Side-chain edits in a nanobody directed at a YokU family protein

The target was a YokU family protein from Bacillales.

Target sequence: MTVQCAWCEEEKAVETTNTAYWELPDGTRSIEITHMPCISCSGCGMSYQEEEIIEEVETQLLLVDTKKLDESIRYDELLKVPRLLKRNYFKF

Starting nanobody (VHH), numbered sequentially rather than by an antibody scheme: QLQLVESGGGLVQAGGSMRLSCAASRNIADDEVGWHRQAPGKQRELVAKIYRGMIEYADSVKGRFTISRDNTKNTVYLQMNSLKVEDTAVYYCAARSRDKYGAYWGQGTQVTVSS

Folding the sequences together gives this model.
């Protein structure tokens, strides 16, 4: 199924996966994230992620213990990494 | 209303290095910026792309090319190492604002790798 490409505007793009390098929020290093959902266009050759995918990864990286992340991780495995718990979130 | 100007291309021997620059007419820190290339008779292909802290490389250049940006100079770079004859192409810079469709493209700079 083709979709409109956000770069060239032609209906020659398809949903697939790619690999991106992502700078960790603390700026100490980058990790490789594989199998990221992306749009790939045969018209202009561009590959890019939808904003929701980017926001999802950014949010996860802000909330997990990034010191323990491998240098390479699959997108779906990254989303399964447990988020840090804050001590007072459920105090009642 | 965004102008992109590539520079740094030329002739280089295989195994050599070269750095391309893409100077923008305005701040592009929030833009998605990519380097593409097109060899004669071939379709344009993505070489490297940068958006905020995210970077993507084509498999054919991974480990040899590095994209970076200097937001104080509104410039994106492509450092190309271990160049091969198959890297010969016109290299284009392109940028897109994430809130709209369509991209701005530079005029291209020729890179020629001789054996």
């Amino acid at each position: 199924m083709t979709v409109q490409c956000a770069w060239c505007e032609e209906e020659k793009a398809v949903e697939t996966t790619n690999t991106a390098y992502w700078e960790l929020p603390d700026g100490t290093r980058s990790i490789e994230i594989t199998h990221m959902p992306c749009i790939s266009c045969s018209g202009c050759g561009m590959s890019y992620q939808e904003e929701e995918i980017i926001e999802e990864v950014e949010t996860q990286l802000l909330l997990v213990d990034t010191k323990k992340l491998d240098e390479s991780i699959r997108y779906d495995e990254l989303l399964k990494v447990p988020r840090l718990l804050k001590r007072n979130y459920f105090k009642f | 209303q965004l102008q992109l100007v590539e520079s740094g291309g030329g002739l280089v021997q295989a195994g050599g290095s070269m750095r391309l620059s893409c100077a923008a007419s305005r701040n592009i820190a929030d833009d998605e910026v990519g380097w593409h290339r097109q060899a004669p008779g071939k379709q344009r292909e993505l070489v490297a792309k940068i958006y905020r802290g995210m970077i993507e490389y084509a498999d054919s250049v991974k480990g040899r090319f590095t994209i970076s940006r200097d937001n104080t100079k509104n410039t994106v770079y492509l450092q190309m190492n271990s160049l091969k004859v198959e890297d010969t192409a016109v290299y284009y810079c392109a940028a897109r604002s994430r809130d709209k469709y369509g991209a701005y493209w530079g005029q291209g700079t020729q890179v020629t790798v001789s054996s």

All structures and outcomes described here were computed predictions, and none was measured in an experiment.

1. The first variant made the edit Y57->S in the binder's CDR2, where the tyrosine had rested against target Y21. Predicted binding was essentially unchanged, and the starting design remained the baseline. The serine made no lasting contact with the target, which suggested that the aromatic pairing had contributed little.

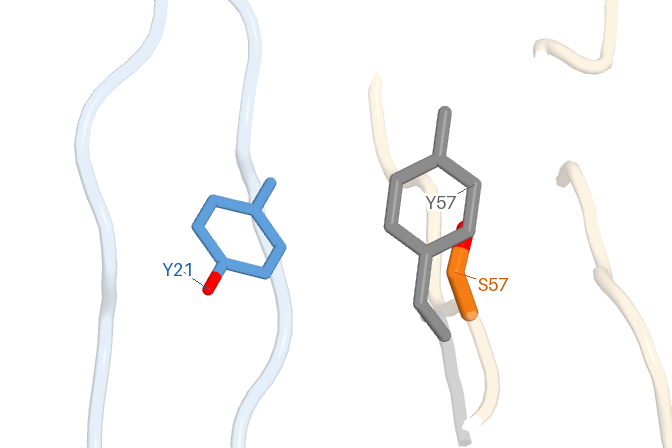
Y57->S beside target Y21, with the old side chain in gray, the new one in orange and the target in blue. Only one of the repeated predictions is pictured each time, with dashes for its possible hydrogen bonds; the text goes by what most predictions agree on, which may be fewer bonds.

2. In CDR3, G102->Y replaced a glycine whose backbone had formed a hydrogen bond with that of target A6. This variant was predicted to bind worse and was set aside. The tyrosine found no steady partner, the backbone bond disappeared, and neighboring binder Y101 lost its packing against target Q4, C5 and A6. A large side chain probably kept this stretch of loop from lying close to the target.

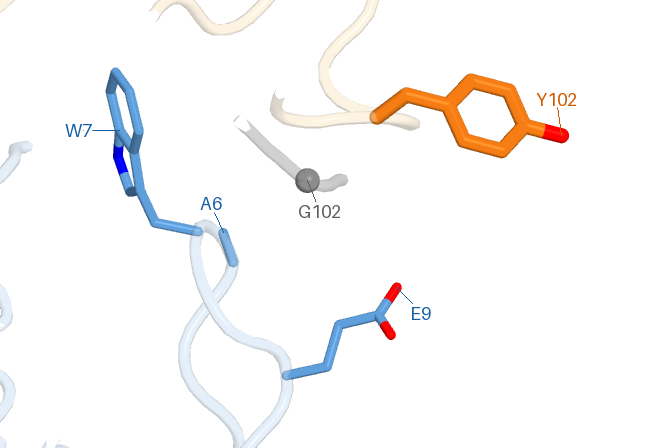
G102->Y with target A6, W7 and E9.

3. The edit R52->K exchanged one basic residue for another in CDR2, where the arginine had formed a salt bridge with E58 on a target helix. The variant was predicted to bind about as well as the baseline, which was retained. Lysine only grazed E58, while binder K62 gained a hydrogen bond to target Y21. The salt bridge appeared to be dispensable.

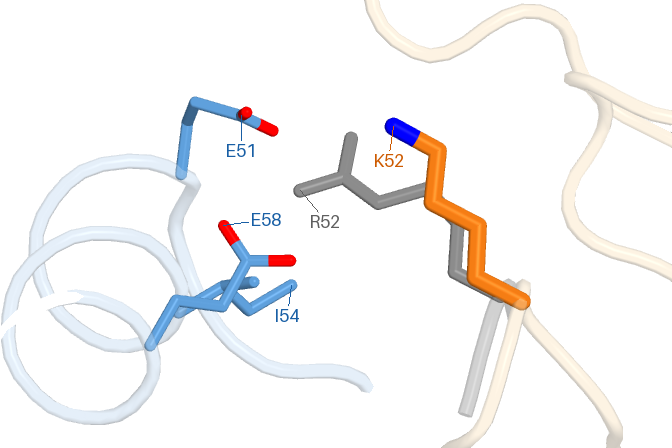
R52->K near target E51, I54 and E58.

4. Binder M54, in CDR2, had nestled among target A20, W22, Q49 and I54 before the edit M54->Y. Worse binding was predicted, so methionine stayed. The tyrosine still met A20, W22 and Q49, and even hydrogen-bonded to Q49, but it no longer touched I54. Binder L46 also lost its backbone bond to target G45. A flexible, nonpolar chain seemed to fit this largely hydrophobic site better than a rigid ring.

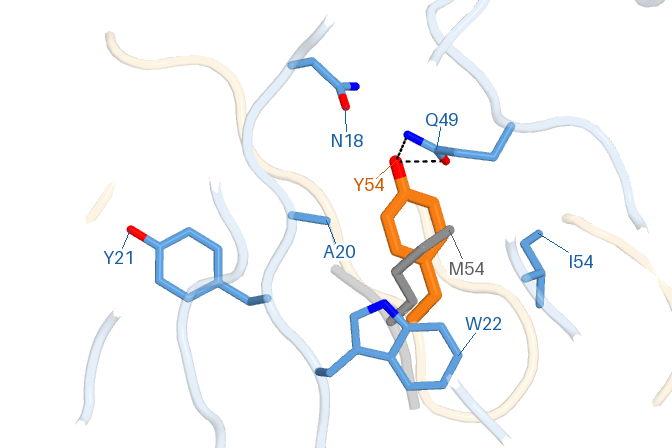
M54->Y among target A20, W22, Q49 and I54.

5. This variant combined E32->T in the binder's CDR1 with K49->E in CDR2. The glutamate had lain against target W7, and the lysine against target M46 and Y48. The pair was predicted to bind far worse and was dropped. T32 still packed against W7, but E49 barely reached the target. The contact of binder L46 with M46 and the hydrogen bond from binder E56 to target S47 were also lost. Shortening residue 49 and reversing its charge was a plausible cause, although neither edit was tested alone.

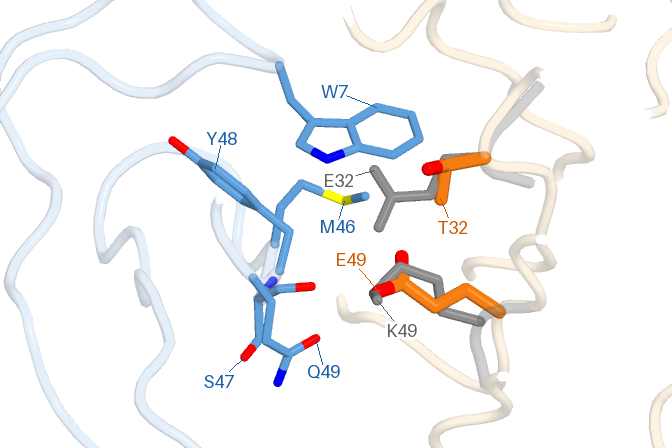
K49->E and E32->T with target W7, M46, S47 and Y48.

6. Y57->R put arginine in place of the CDR2 tyrosine that had leaned on target Y21. The prediction showed no appreciable change in binding, and the baseline stood. Arginine preserved the packing, and binder K62 added a hydrogen bond to Y21. Since serine had fared similarly without that packing, position 57 looked permissive.

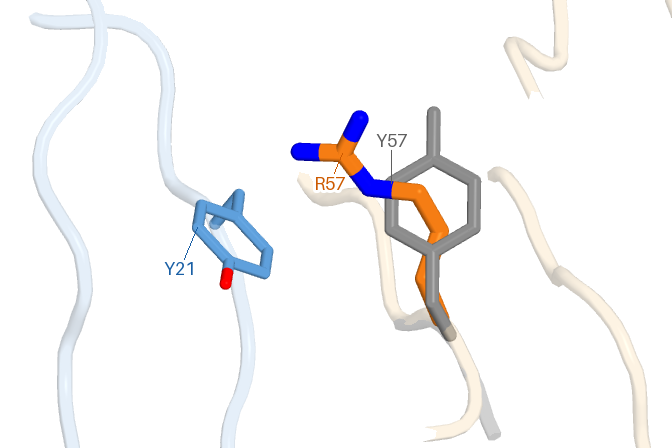
Y57->R next to target Y21.

7. With G102->K, lysine replaced the CDR3 glycine that had bonded to the backbone of target A6. The variant was predicted to bind worse, and glycine was kept. As with tyrosine, the new residue had no stable contact, and binder Y101 came away from target Q4, C5 and A6. The same losses from such different side chains pointed to a need for glycine's small size or backbone freedom.

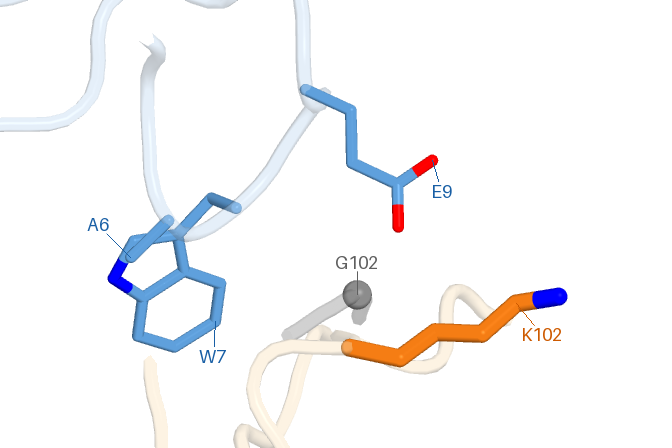
G102->K with target A6, W7 and E9.

8. Y51->K in CDR2 was paired with Y101->L in CDR3. Y51 had touched target I54, and Y101 had covered target Q4, C5, A6 and E9. Predicted binding was worse, and neither edit was adopted. K51 traded the I54 contact for a salt bridge with target E51, while L101 kept its neighbors except C5. Hydrogen bonds from binder L46 and R98 to the backbones of target G45 and Q49, respectively, also vanished. Loss of aromatic packing may have outweighed the new contacts, but the cost could not be assigned to either position.

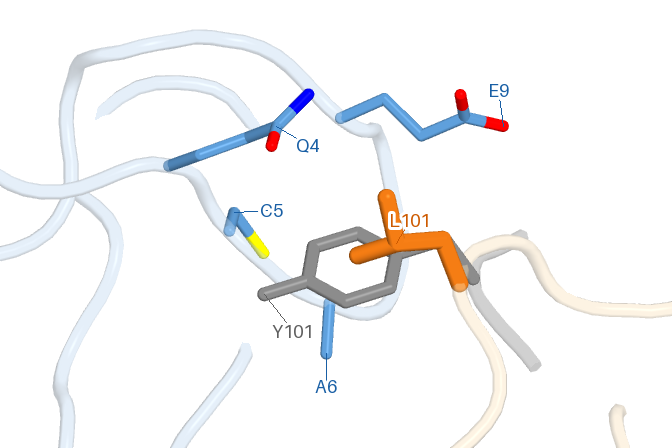
Y101->L against target Q4, C5, A6 and E9.

9. R98->G removed a CDR3 side chain that had made a salt bridge with target E51 and a hydrogen bond to the backbone of target Q49. The variant was predicted to bind much like the baseline and did not replace it. Glycine scarcely touched E51, but binder Y51 now packed against that glutamate and hydrogen-bonded to it, and binder R52 met target I54. These neighbors may have made up for the arginine.

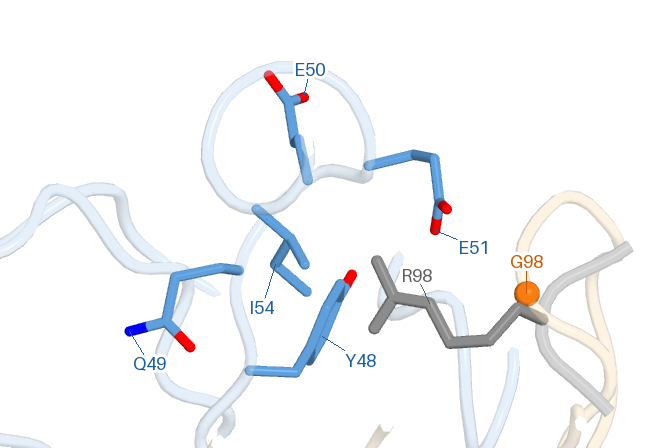
R98->G near target Q49, E50, E51 and I54.

10. The edit R96->S shortened a CDR3 residue that had lain against target A6 and W7. Far worse binding was predicted, and the edit was discarded. Serine still touched W7 but not A6, and the backbone bond between binder L46 and target G45 was lost. The long, basic side chain had probably covered this target loop in a way that serine could not.

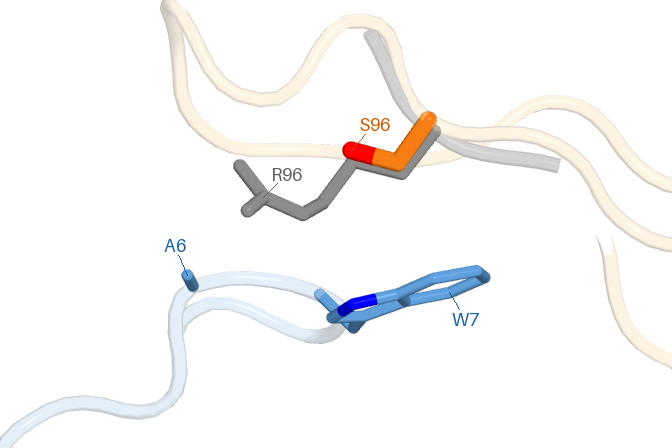
R96->S beside target A6 and W7.

11. S97->D introduced a negative charge at a CDR3 position with no persistent target contact. Predicted binding stayed level, leaving the baseline as it was. The aspartate likewise engaged nothing on the target, presumably because this position lay outside the contact surface.

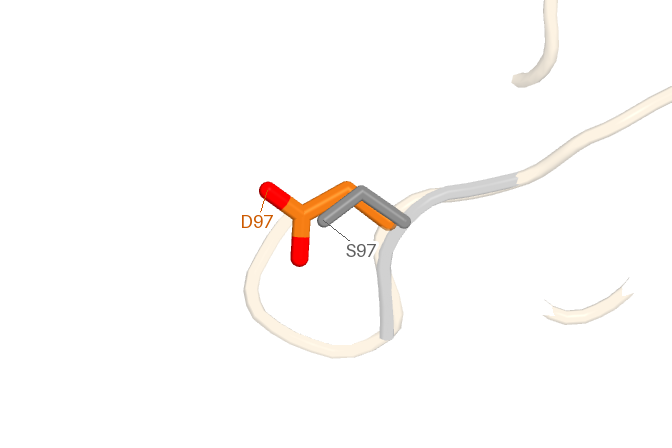
S97->D, with no target residue close enough to be drawn.

12. A103->Y enlarged a CDR3 alanine that had both packed against target W7 and shared a backbone hydrogen bond with it. This variant was predicted to bind far worse and was not kept. The tyrosine touched target W7 and C8, but the backbone bond was gone. Binder Y101 also lost target Q4 and C5, and binder K49 lost target M46. The bulky ring likely pushed the two backbones apart.

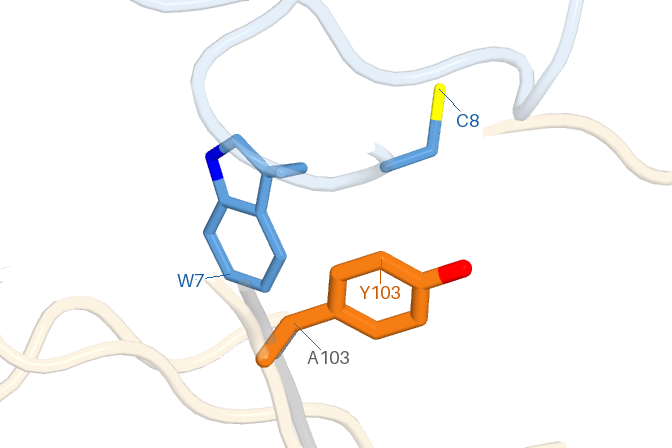
A103->Y with target W7 and C8.

13. In CDR2, E56->V replaced a glutamate that had hydrogen-bonded to N18 and S47 on the target's strands. The variant was predicted to bind better and became the baseline. Valine gave up those bonds and settled against target A20, while binder K49 lost its packing with target Y48. A small nonpolar group may have suited this spot better than a carboxylate, whose hydrogen bonds do not always repay the cost of shedding water.

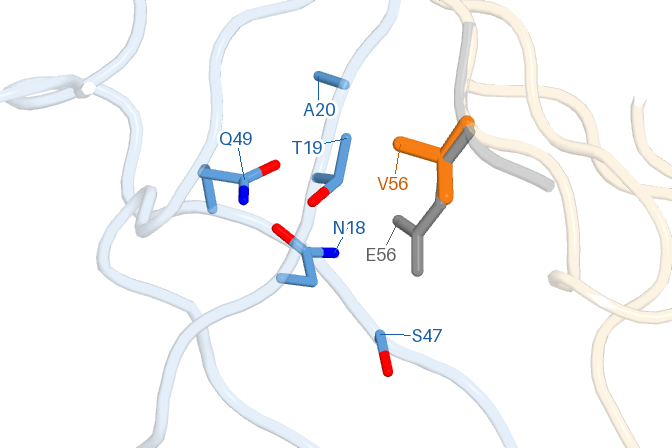
E56->V among target N18, A20 and S47.

14. The adjacent CDR2 edit, I55->R, changed a residue that had met target Y21 through a backbone hydrogen bond. Better binding was predicted, and R55 joined V56 in the baseline. The backbone bond persisted, and binder K62 came to rest on Y21. A positive charge near target E23 may have helped, although the contacts at this stage did not establish the reason.

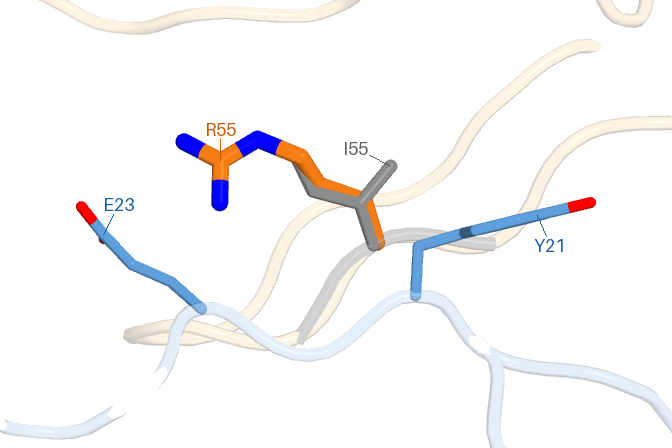
I55->R with target Y21 and E23.

15. D31->W in CDR1 came together with G53->D in CDR2. D31 had made no regular target contact, whereas G53 had bonded backbone to backbone with target E23. The variant was predicted to bind better, and both edits were carried forward. W31 also lacked a steady contact. D53 kept the backbone bond and packed against E23 despite their like charges, and binder Y51 gained a hydrogen bond to target E51. Added packing might have contributed, but the contacts offered no clear explanation and neither edit was isolated.

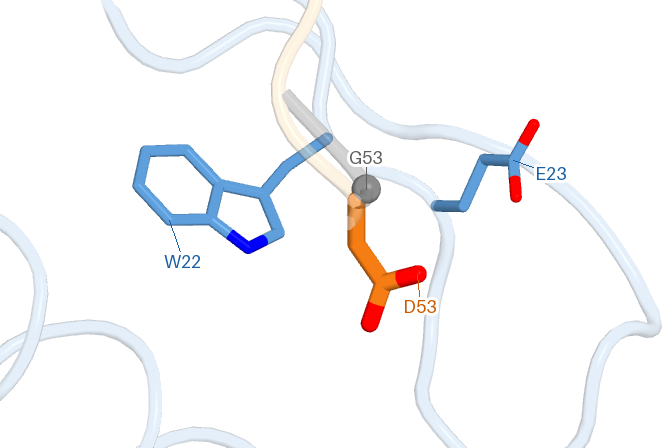
G53->D beside target W22 and E23.

16. Two CDR3 arginines changed in R96->K and R98->L. R96 had rested on target A6 and W7, and R98 had bonded to target Q49 and E51. Binding was predicted to be about the same, so the baseline kept both arginines. K96 preserved the contacts with A6 and W7, and L98 packed against E51, which lost its polar links to binder Y51 and R52. Compared with serine, lysine apparently supplied enough of the reach or charge needed at position 96.

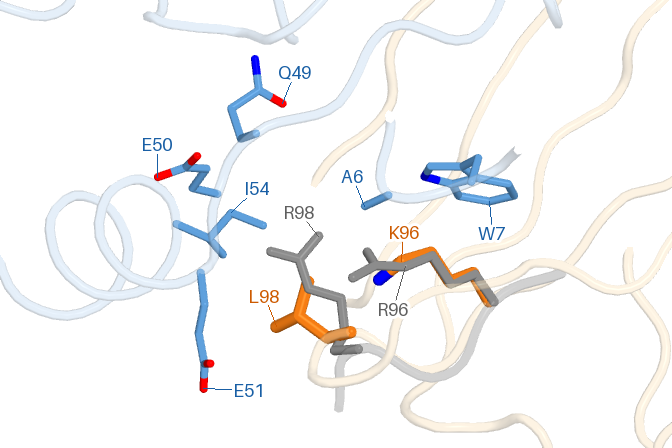
R96->K and R98->L with target A6, W7, Q49 and E51.

17. A103->D placed an acid at the CDR3 alanine that had held target W7 through packing and a backbone hydrogen bond. The variant was predicted to bind comparably, and alanine remained in the baseline. Aspartate kept both interactions, although binder K49 lost contact with target M46, as did binder W105 with target C44. The contrast with tyrosine suggested that the position tolerated a compact side chain, even a charged one.

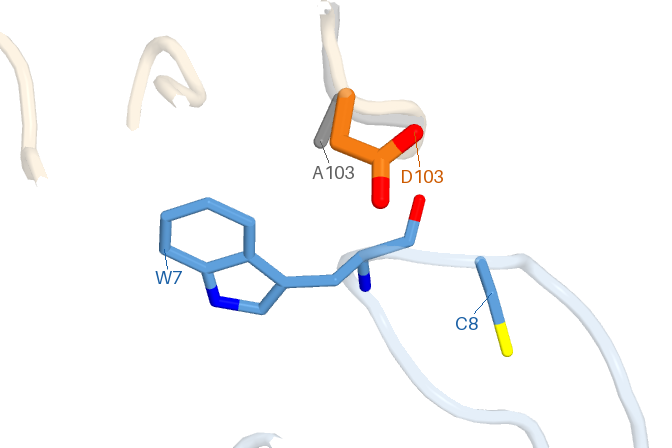
A103->D with target W7 and C8.

18. D53->K reversed the charge of the CDR2 aspartate that had packed against target E23 and bonded to its backbone. Predicted binding hardly moved, and the edit was not taken up. Lysine retained those contacts and replaced the like-charge pairing with a salt bridge. Charge at this position therefore seemed to matter little, perhaps because water screened it.

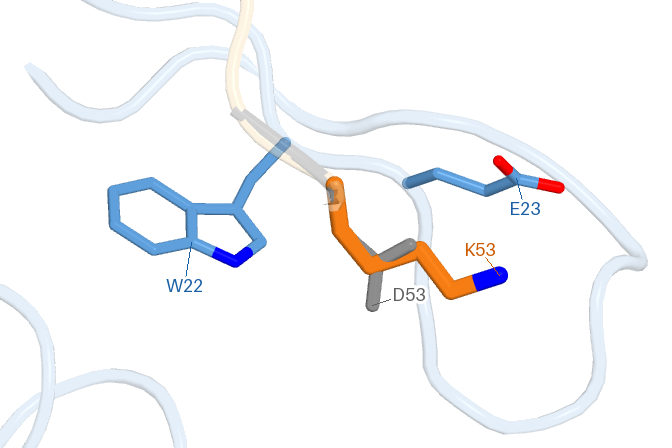
D53->K beside target W22 and E23.

The best design was variant 15, which carried D31->W, G53->D, I55->R and E56->V. It was predicted to bind far better than the starting nanobody, and its interface was modelled with confidence.

Final sequence: QLQLVESGGGLVQAGGSMRLSCAASRNIADWEVGWHRQAPGKQRELVAKIYRDMRVYADSVKGRFTISRDNTKNTVYLQMNSLKVEDTAVYYCAARSRDKYGAYWGQGTQVTVSS

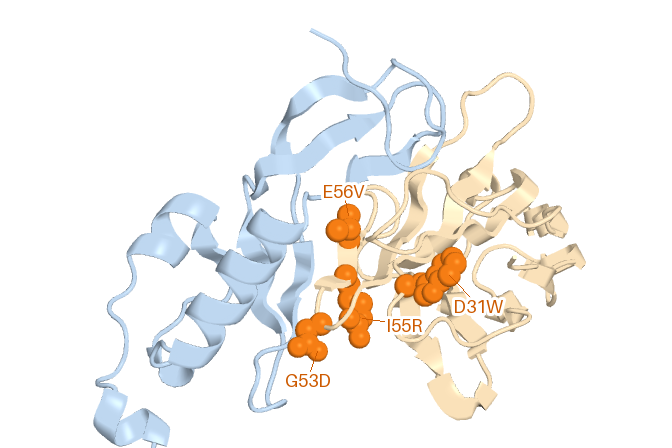
The final complex, with the target in pale blue, the binder in pale orange and the side chains that differ from the start as orange spheres.

Taken together, the predictions favored a binder whose CDR3 lay close against the target loop around A6 and W7. That meant glycine at binder position 102, a compact residue such as alanine or aspartate at 103, and a long, basic side chain at 96. Bulky residues at 102 or 103 were disfavored, as they cost backbone hydrogen bonds and loosened the packing of binder Y101. Shortening residue 96 to serine was strongly disfavored.

In CDR2, the favored design paired the backbones of residues 53 and 55 with target E23 and Y21. The predictions preferred flexible methionine to tyrosine at binder position 54, nonpolar valine to glutamate at 56, and arginine to isoleucine at 55, where it formed a salt bridge with target E23 in the final model. Binder H36, L46 and K49 packed around target M46. Paired edits gave less specific support for keeping binder E32 with K49, Y51 with Y101, and W31 with D53.

Binder positions 52, 57, 97 and 98 tolerated the replacements tried, and 53 accepted either charge. An added salt bridge or side-chain hydrogen bond was no assurance of better predicted binding. The predictions more consistently favored intact backbone pairing and side chains sized to fit their sites.